# Editing a minibinder against a Chlorophyta C2 domain protein

Target, a C2 domain-containing protein from Chlorophyta: MTDLKKLGSGPHELRVEVNCCNVKKIDLKFYGIEKPTCKVVLTYKDQKYESATLPGLDPTWEEEFVFCVDDYENDKVSAVFYMGDQKLGDEQHFALNKLLRGKQTFKGLIVPGGKADFMFTALNFGEEKAEEENDAFMDFL

Starting binder, 64 residues: QEERRRRREEERRRQERFYRRAMRFYNLLKKNGIKLSSREISRLIRAFWDEFDDDYFEFDIVLN

Co-folded model of the target and the binder:
Amino acid sequence: MTDLKKLGSGPHELRVEVNCCNVKKIDLKFYGIEKPTCKVVLTYKDQKYESATLPGLDPTWEEEFVFCVDDYENDKVSAVFYMGDQKLGDEQHFALNKLLRGKQTFKGLIVPGGKADFMFTALNFGEEKAEEENDAFMDFL
Amino acid sequence: QEERRRRREEERRRQERFYRRAMRFYNLLKKNGIKLSSREISRLIRAFWDEFDDDYFEFDIVLN
Repeated sequence: MTDLKKLGSGPHELRVEVNCCNVKKIDLKFYGIEKPTCKVVLTYKDQKYESATLPGLDPTWEEEFVFCVDDYENDKVSAVFYMGDQKLGDEQHFALNKLLRGKQTFKGLIVPGGKADFMFTALNFGEEKAEEENDAFMDFL
Repeated sequence: QEERRRRREEERRRQERFYRRAMRFYNLLKKNGIKLSSREISRLIRAFWDEFDDDYFEFDIVLN
């Protein structure tokens, strides 16, 4: 049995908060869309979650999903945004080995017509790294 | 062609300033013991991102 120090204690879980999107730049009239809706579908291996389907071009979901993680070094989470039955852009992929153990990561995403964001939390998996904040100057001029 | 390269570099520099400003502000709050919920943090980062006009870009911000 591997030393628990390597794997951390507790369950290996990825928490994904699906907050909101804004795709107001989609030309509804050009594409013949009268009543737009937005939904996001998240997939990790055989685990799949769907957000609510909300009306409009800038819905706020504030939904949370939890995936059970086993091979974070090689695995990724996928996300697909939908408007009605149509995919908005390509499937997006998020490598789990980019996450730091116990840290939250805000991910700003580009989607057709605008942007969206997720918050990822790596519970008990990922590299243990206290990324020292670079105090390099912030050029405000 | 040269002008296009200049615009891309200016865009990159603007994105770097956004990232550094957001991280500096977040670390300042953390250093002073101010705790925000996940939703509050998301709204804060989103507000910084929205201040960047309609220039859309992808980024990650790791939080402590």

The binder's short strand pairs with target Gln104, Phe106 and Gly108, while its second helix lies across Phe106 and neighbours such as Glu62, Lys115, Asp117 and Met119. All structures and outcomes here are computed predictions, with no experimental measurements behind them. Each trial edits the parent, the best design so far.

## Trial 1

Is the variant with N27R, Y56W, D60H and I61L predicted to bind better than the parent, worse, or the same?

Far worse. In the parent, first-helix Asn27 has no stable contact, loop Tyr56 rests on target Lys25, Ile110 and Gly114, and strand residues Asp60 and Ile61 bond to target Lys107 and Phe106 respectively. The variant cannot be placed reliably, and no single edit can be blamed.

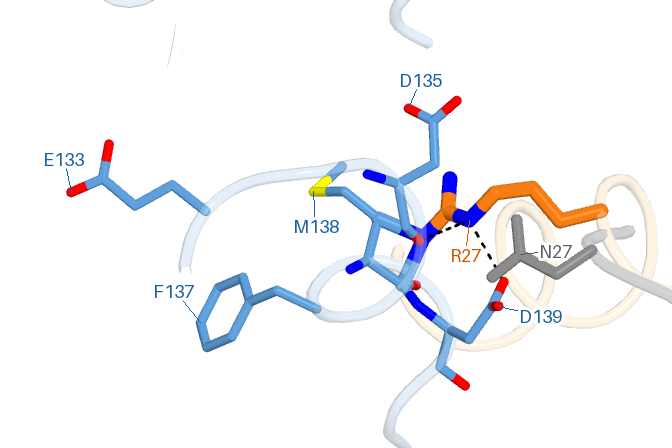
N27R near target Glu133, Asp135 and Phe137, with the old side chain gray, the new one orange and target residues blue. Only one of the repeated predictions is pictured each time, with dashes for its possible hydrogen bonds; only those that persist from model to model count as bonds in the text.

## Trial 2

Does D60Q give a better, worse or equivalent predicted binder?

A much worse one. Binder Asp60 lies against target Thr105 and forms a salt bridge with Lys107. Neutral glutamine cannot supply that charge pairing, which may explain why the model finds no convincing binding position.

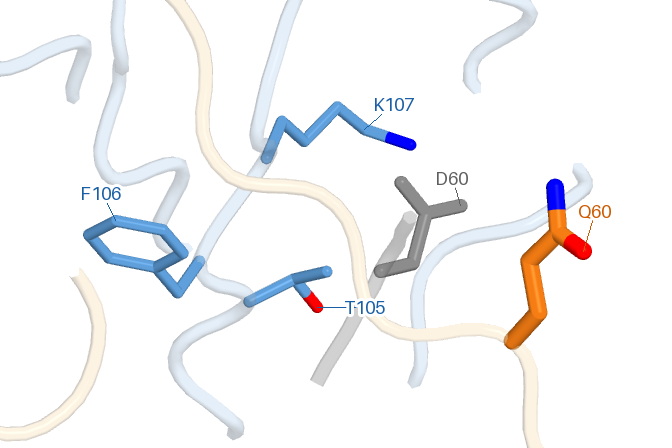
D60Q, laid onto the parent's pose, with target Thr105, Phe106 and Lys107.

## Trial 3

What do R17V, R24Y, S38G and L63Y do to the predicted strength of the complex?

They weaken it greatly, leaving the pose uncertain. The two first-helix arginines make little or no contact. Binder Ser38 hydrogen-bonds to target Glu17 and Gln104, and Leu63 sits against target Gln104 and Met119. Glycine removes a hydroxyl and tyrosine adds polar bulk, so either could contribute.

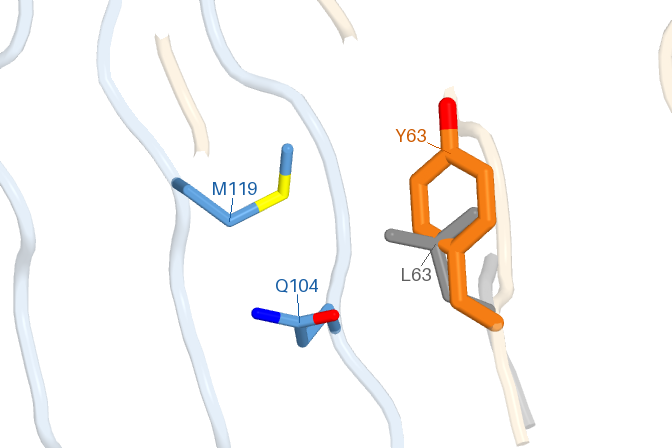
L63Y beside target Gln104 and Met119.

## Trial 4

Would ordering Y56G, E58S, I61F and L63F be expected to give a better binder?

Yes, and this becomes the parent. In the loop, Gly56 gives up most of tyrosine's contacts, while Ser58 sheds glutamate's packing but keeps the hydrogen bond to the backbone of target Ile110. Both new phenylalanines preserve the strand pairing, and Phe63 takes over leucine's place on target Gln104 and Met119.

Binder Arg39 gains a salt bridge with target Glu17 as Ser38 loses its bond there. The larger rings may fill space better, but the credit belongs to the set.

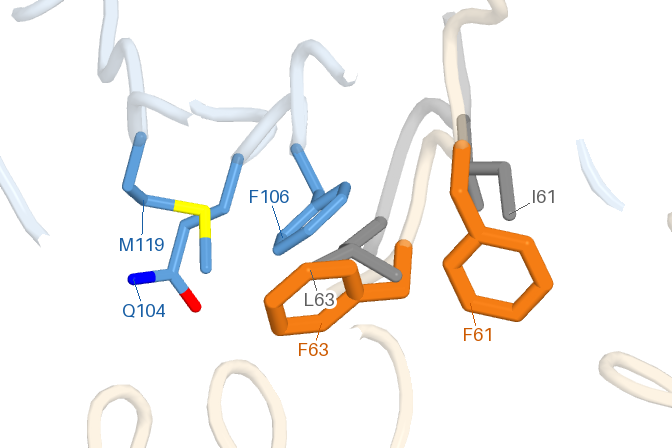
L63F and I61F with target Gln104, Phe106 and Met119.

## Trial 5

Is predicted binding better after E16K, R20Y, R46D and D55A, or not?

It is far worse, with no dependable pose. Of these positions, only second-helix Arg46 steadily engages the target, touching Cys20 and Phe106 and pairing with Asp117. Aspartate would put like charges together, making R46D the likeliest culprit, though it is not tested alone.

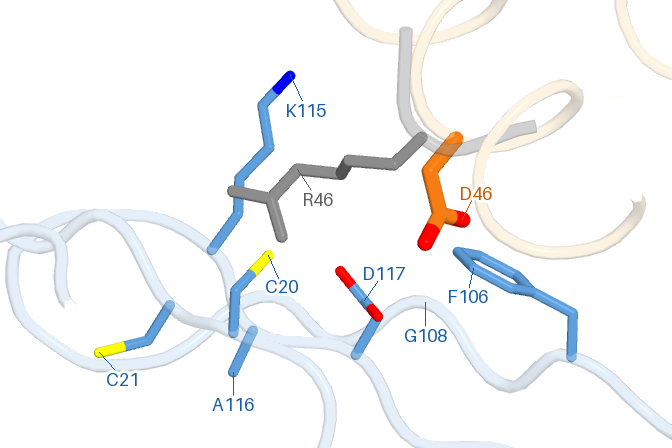
R46D, laid onto the parent's pose, near target Cys20, Phe106, Lys115 and Asp117.

## Trial 6

Would the binder be expected to bind better or worse after S38E, F59I, F61L and F63L?

Much worse, although the strand's backbone bonds survive. Binder Glu38 keeps serine's bond to target Gln104 and gains a salt bridge with Arg15, but sits near the negative Glu17, which loses its pairing with binder Arg39. Ile59 no longer packs on target Gly108. Repulsion and the smaller strand side chains are both plausible causes.

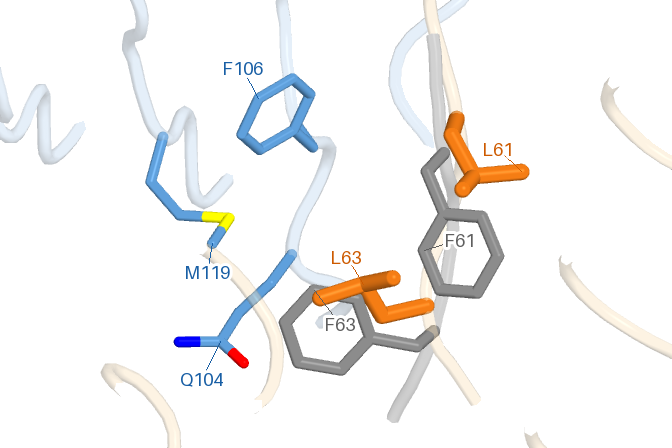
F63L and F61L with target Gln104, Phe106 and Met119.

## Trial 7

Is the I45W variant predicted to be better than the parent, worse, or the same?

Far worse. Ile45, in the binder's second helix, rests on target Phe106. With tryptophan the model cannot settle on a pose, suggesting that this spot lacks room for so large a ring.

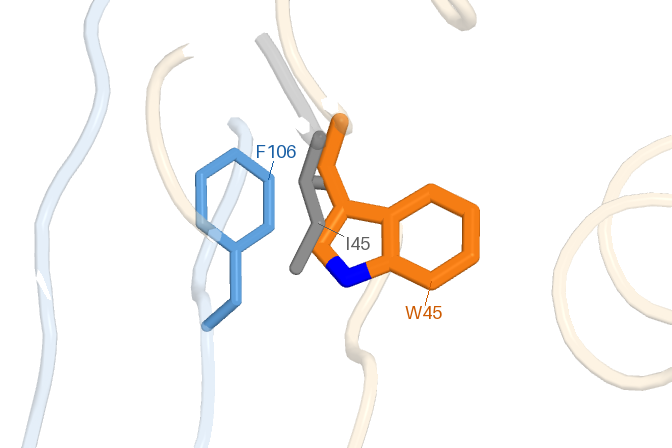
I45W beside target Phe106.

## Trial 8

Do E16L, M23F, R43Y and D60M give a better, worse or equivalent predicted binder?

A much worse one, with no reliable placement. First-helix Glu16 and Met23 have no lasting contacts, but Arg43 and Asp60 form salt bridges with target Glu62 and Lys107. Both charges are removed, and trial 2 suggests that losing Asp60 could be enough.

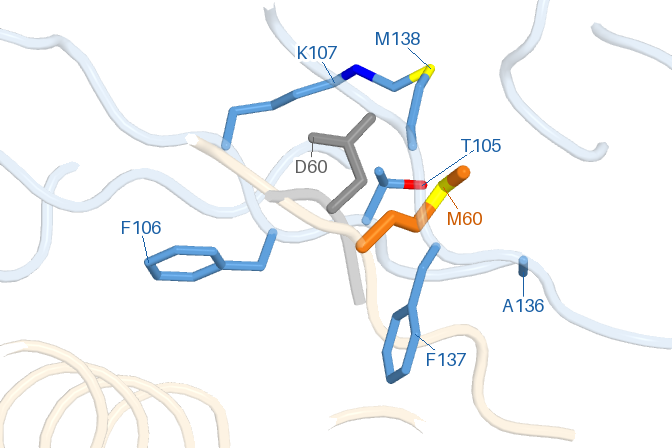
D60M with target Thr105, Lys107 and Phe137.

## Trial 9

What does Q15A do to the predicted strength of the complex?

It strengthens it, and the edit is kept. First-helix Gln15 has no stable contact, whereas alanine packs against Phe137 near the target's C-terminus. That contact or alanine's preference for helices may help. The gain comes despite binder Ser42 losing its bond to target Asn19 and Arg46 leaving target Phe106.

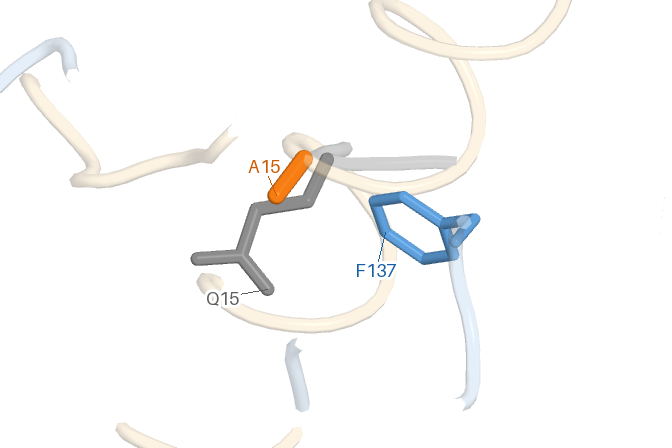
Q15A beside target Phe137.

## Trial 10

Would ordering E16Q, S38G, F59M and V62I be expected to give a better binder?

No, a far worse one, whose pose is unresolved. In the parent, Glu16 touches target Phe137, Ser38 bonds to Gln104, Phe59 covers Phe106 and Gly108, and Val62 meets Lys103 and Thr105. Losing the hydroxyl at 38 or the ring at 59 may matter, but neither is isolated.

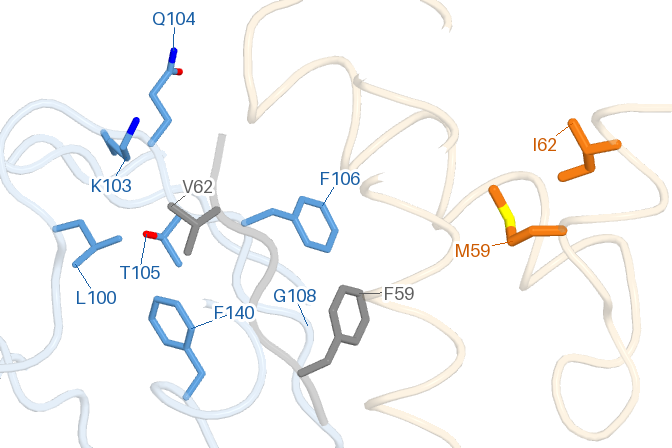
V62I and F59M, laid onto the parent's pose, with target Lys103, Thr105, Phe106 and Gly108.

## Trial 11

Is predicted binding better after R12E, Y19L, S42M and R43M, or not?

Better, yes, and all four carry forward. The two first-helix edits give up only glancing contacts. In the second helix, Ser42 touches just target Phe106, while Met42 reaches Asn19, Phe106 and Met119. Met43 abandons the salt bridge with target Glu62. Broader hydrophobic packing at 42 plausibly outweighs that loss, though the edits are only tested together.

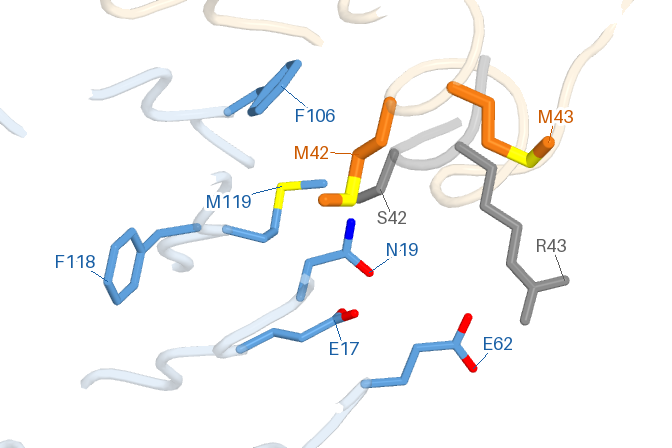
S42M and R43M with target Asn19, Glu62, Phe106 and Met119.

## Trial 12

Would the binder be expected to bind better or worse after E11A?

Much worse. Neither side chain at this first-helix position holds a target contact. Elsewhere, binder Val62 gains contact with target Phe137, and Asp55 loses a salt bridge it has by now formed with target Lys115. That loss may matter, but the contacts do not explain how the edit causes it.

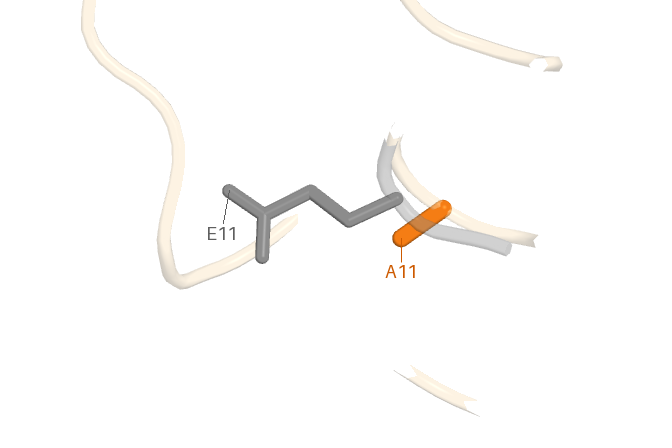
E11A, with the old binder laid onto the new pose and no target residue close enough to draw.

## Trial 13

Is the L28F variant predicted to be better than the parent, worse, or the same?

About the same, so the parent stays. Neither leucine nor phenylalanine at this first-helix position engages the target, which probably explains why the larger side chain makes little difference.

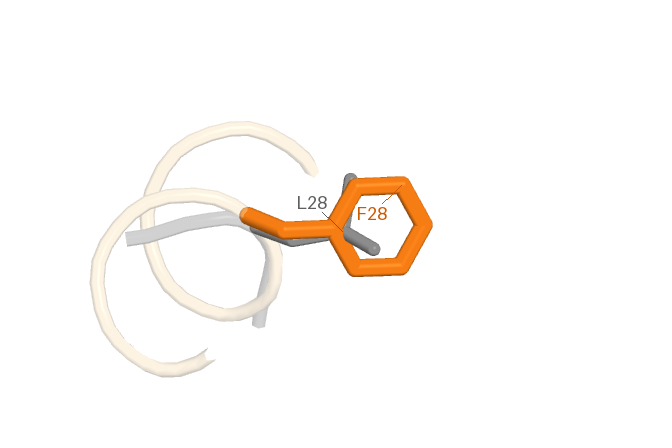
L28F, with no target residue close enough to draw.

## Trial 14

Does D55Y give a better, worse or equivalent predicted binder?

A far worse one. Asp55, in the binder's loop, packs against target Lys115 and pairs with its charge. Tyrosine makes no stable contact in its place, so the lost salt bridge is a likely cause.

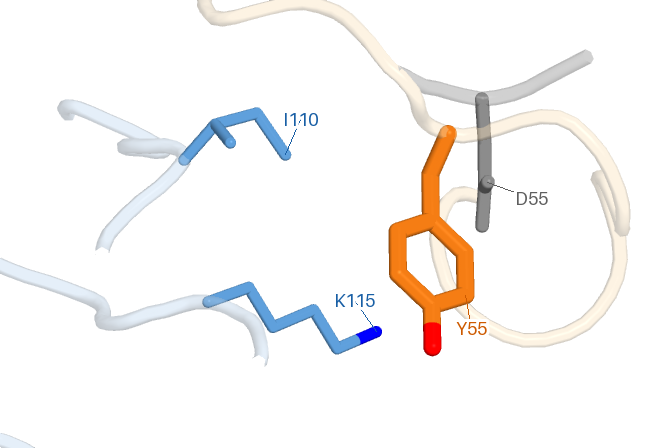
D55Y near target Ile110 and Lys115.

## Trial 15

What does A47E do to the predicted strength of the complex?

It weakens it sharply. Neither residue at this second-helix position steadily touches the target, but binder Arg46 slips off target Phe106, and Asp55 packs less against target Lys115. The added charge may disturb its neighbours, though these small shifts hardly explain so large a drop.

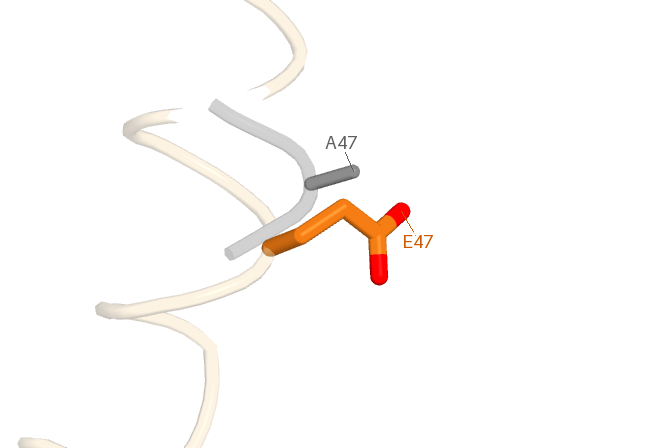
A47E, with no target residue close enough to draw.

## Trial 16

Would ordering L29I be expected to give a better binder?

No, a roughly equivalent one, and the parent stays. This conservative first-helix swap makes no target contact before or after. Binder Asp55 and Val62 lose some packing on target Lys115 and Thr105, apparently at little cost.

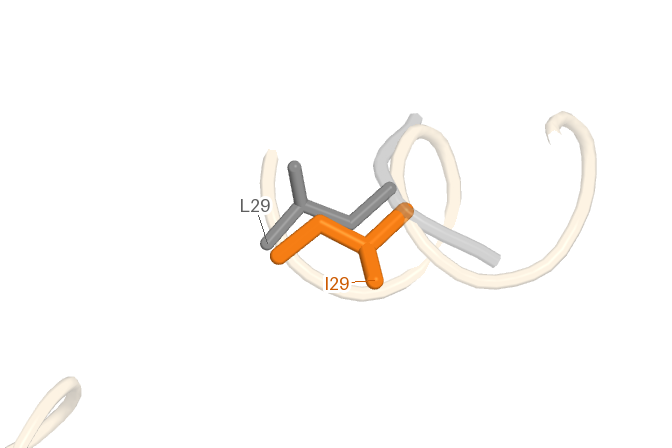
L29I, with no target residue close enough to draw.

## The best design

The best design comes from trial 11 and also carries the edits of trials 4 and 9. It is predicted to bind far better than the start, with a confidently modelled interface.

Final sequence: QEERRRRREEEERRAERFLRRAMRFYNLLKKNGIKLSSREIMMLIRAFWDEFDDDGFSFDFVFN

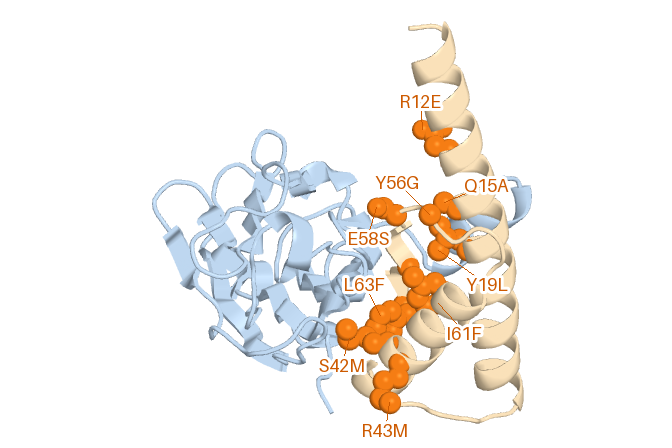
The final complex, with the target pale blue, the binder pale orange and side chains that differ from the start as orange spheres.

## What this target wants

The predictions favor a binder strand whose backbone pairs with target Gln104, Phe106 and Gly108, with phenylalanines at 59, 61 and 63. They also favor hydrophobic cover around target Phe106 and Met119 from binder Met42 and Ile45, with Trp49 against target Gly108 to Ile110. Support for the phenylalanines and methionine comes only from grouped edits.

Around this core, the favored design matches charges: binder Asp60 with target Lys107, Asp50 and Asp55 with Lys115, Arg46 with Asp117, and Arg39 with Glu17 and Glu62. It also keeps Ser38 bonded to target Gln104 and a small alanine at 15.

The predictions argue against replacing Asp60 or Asp55, putting tryptophan at 45 and, less certainly, placing acids at 38 or 46. Positions without target contacts also need care, since E11A and A47E each cause a large predicted loss.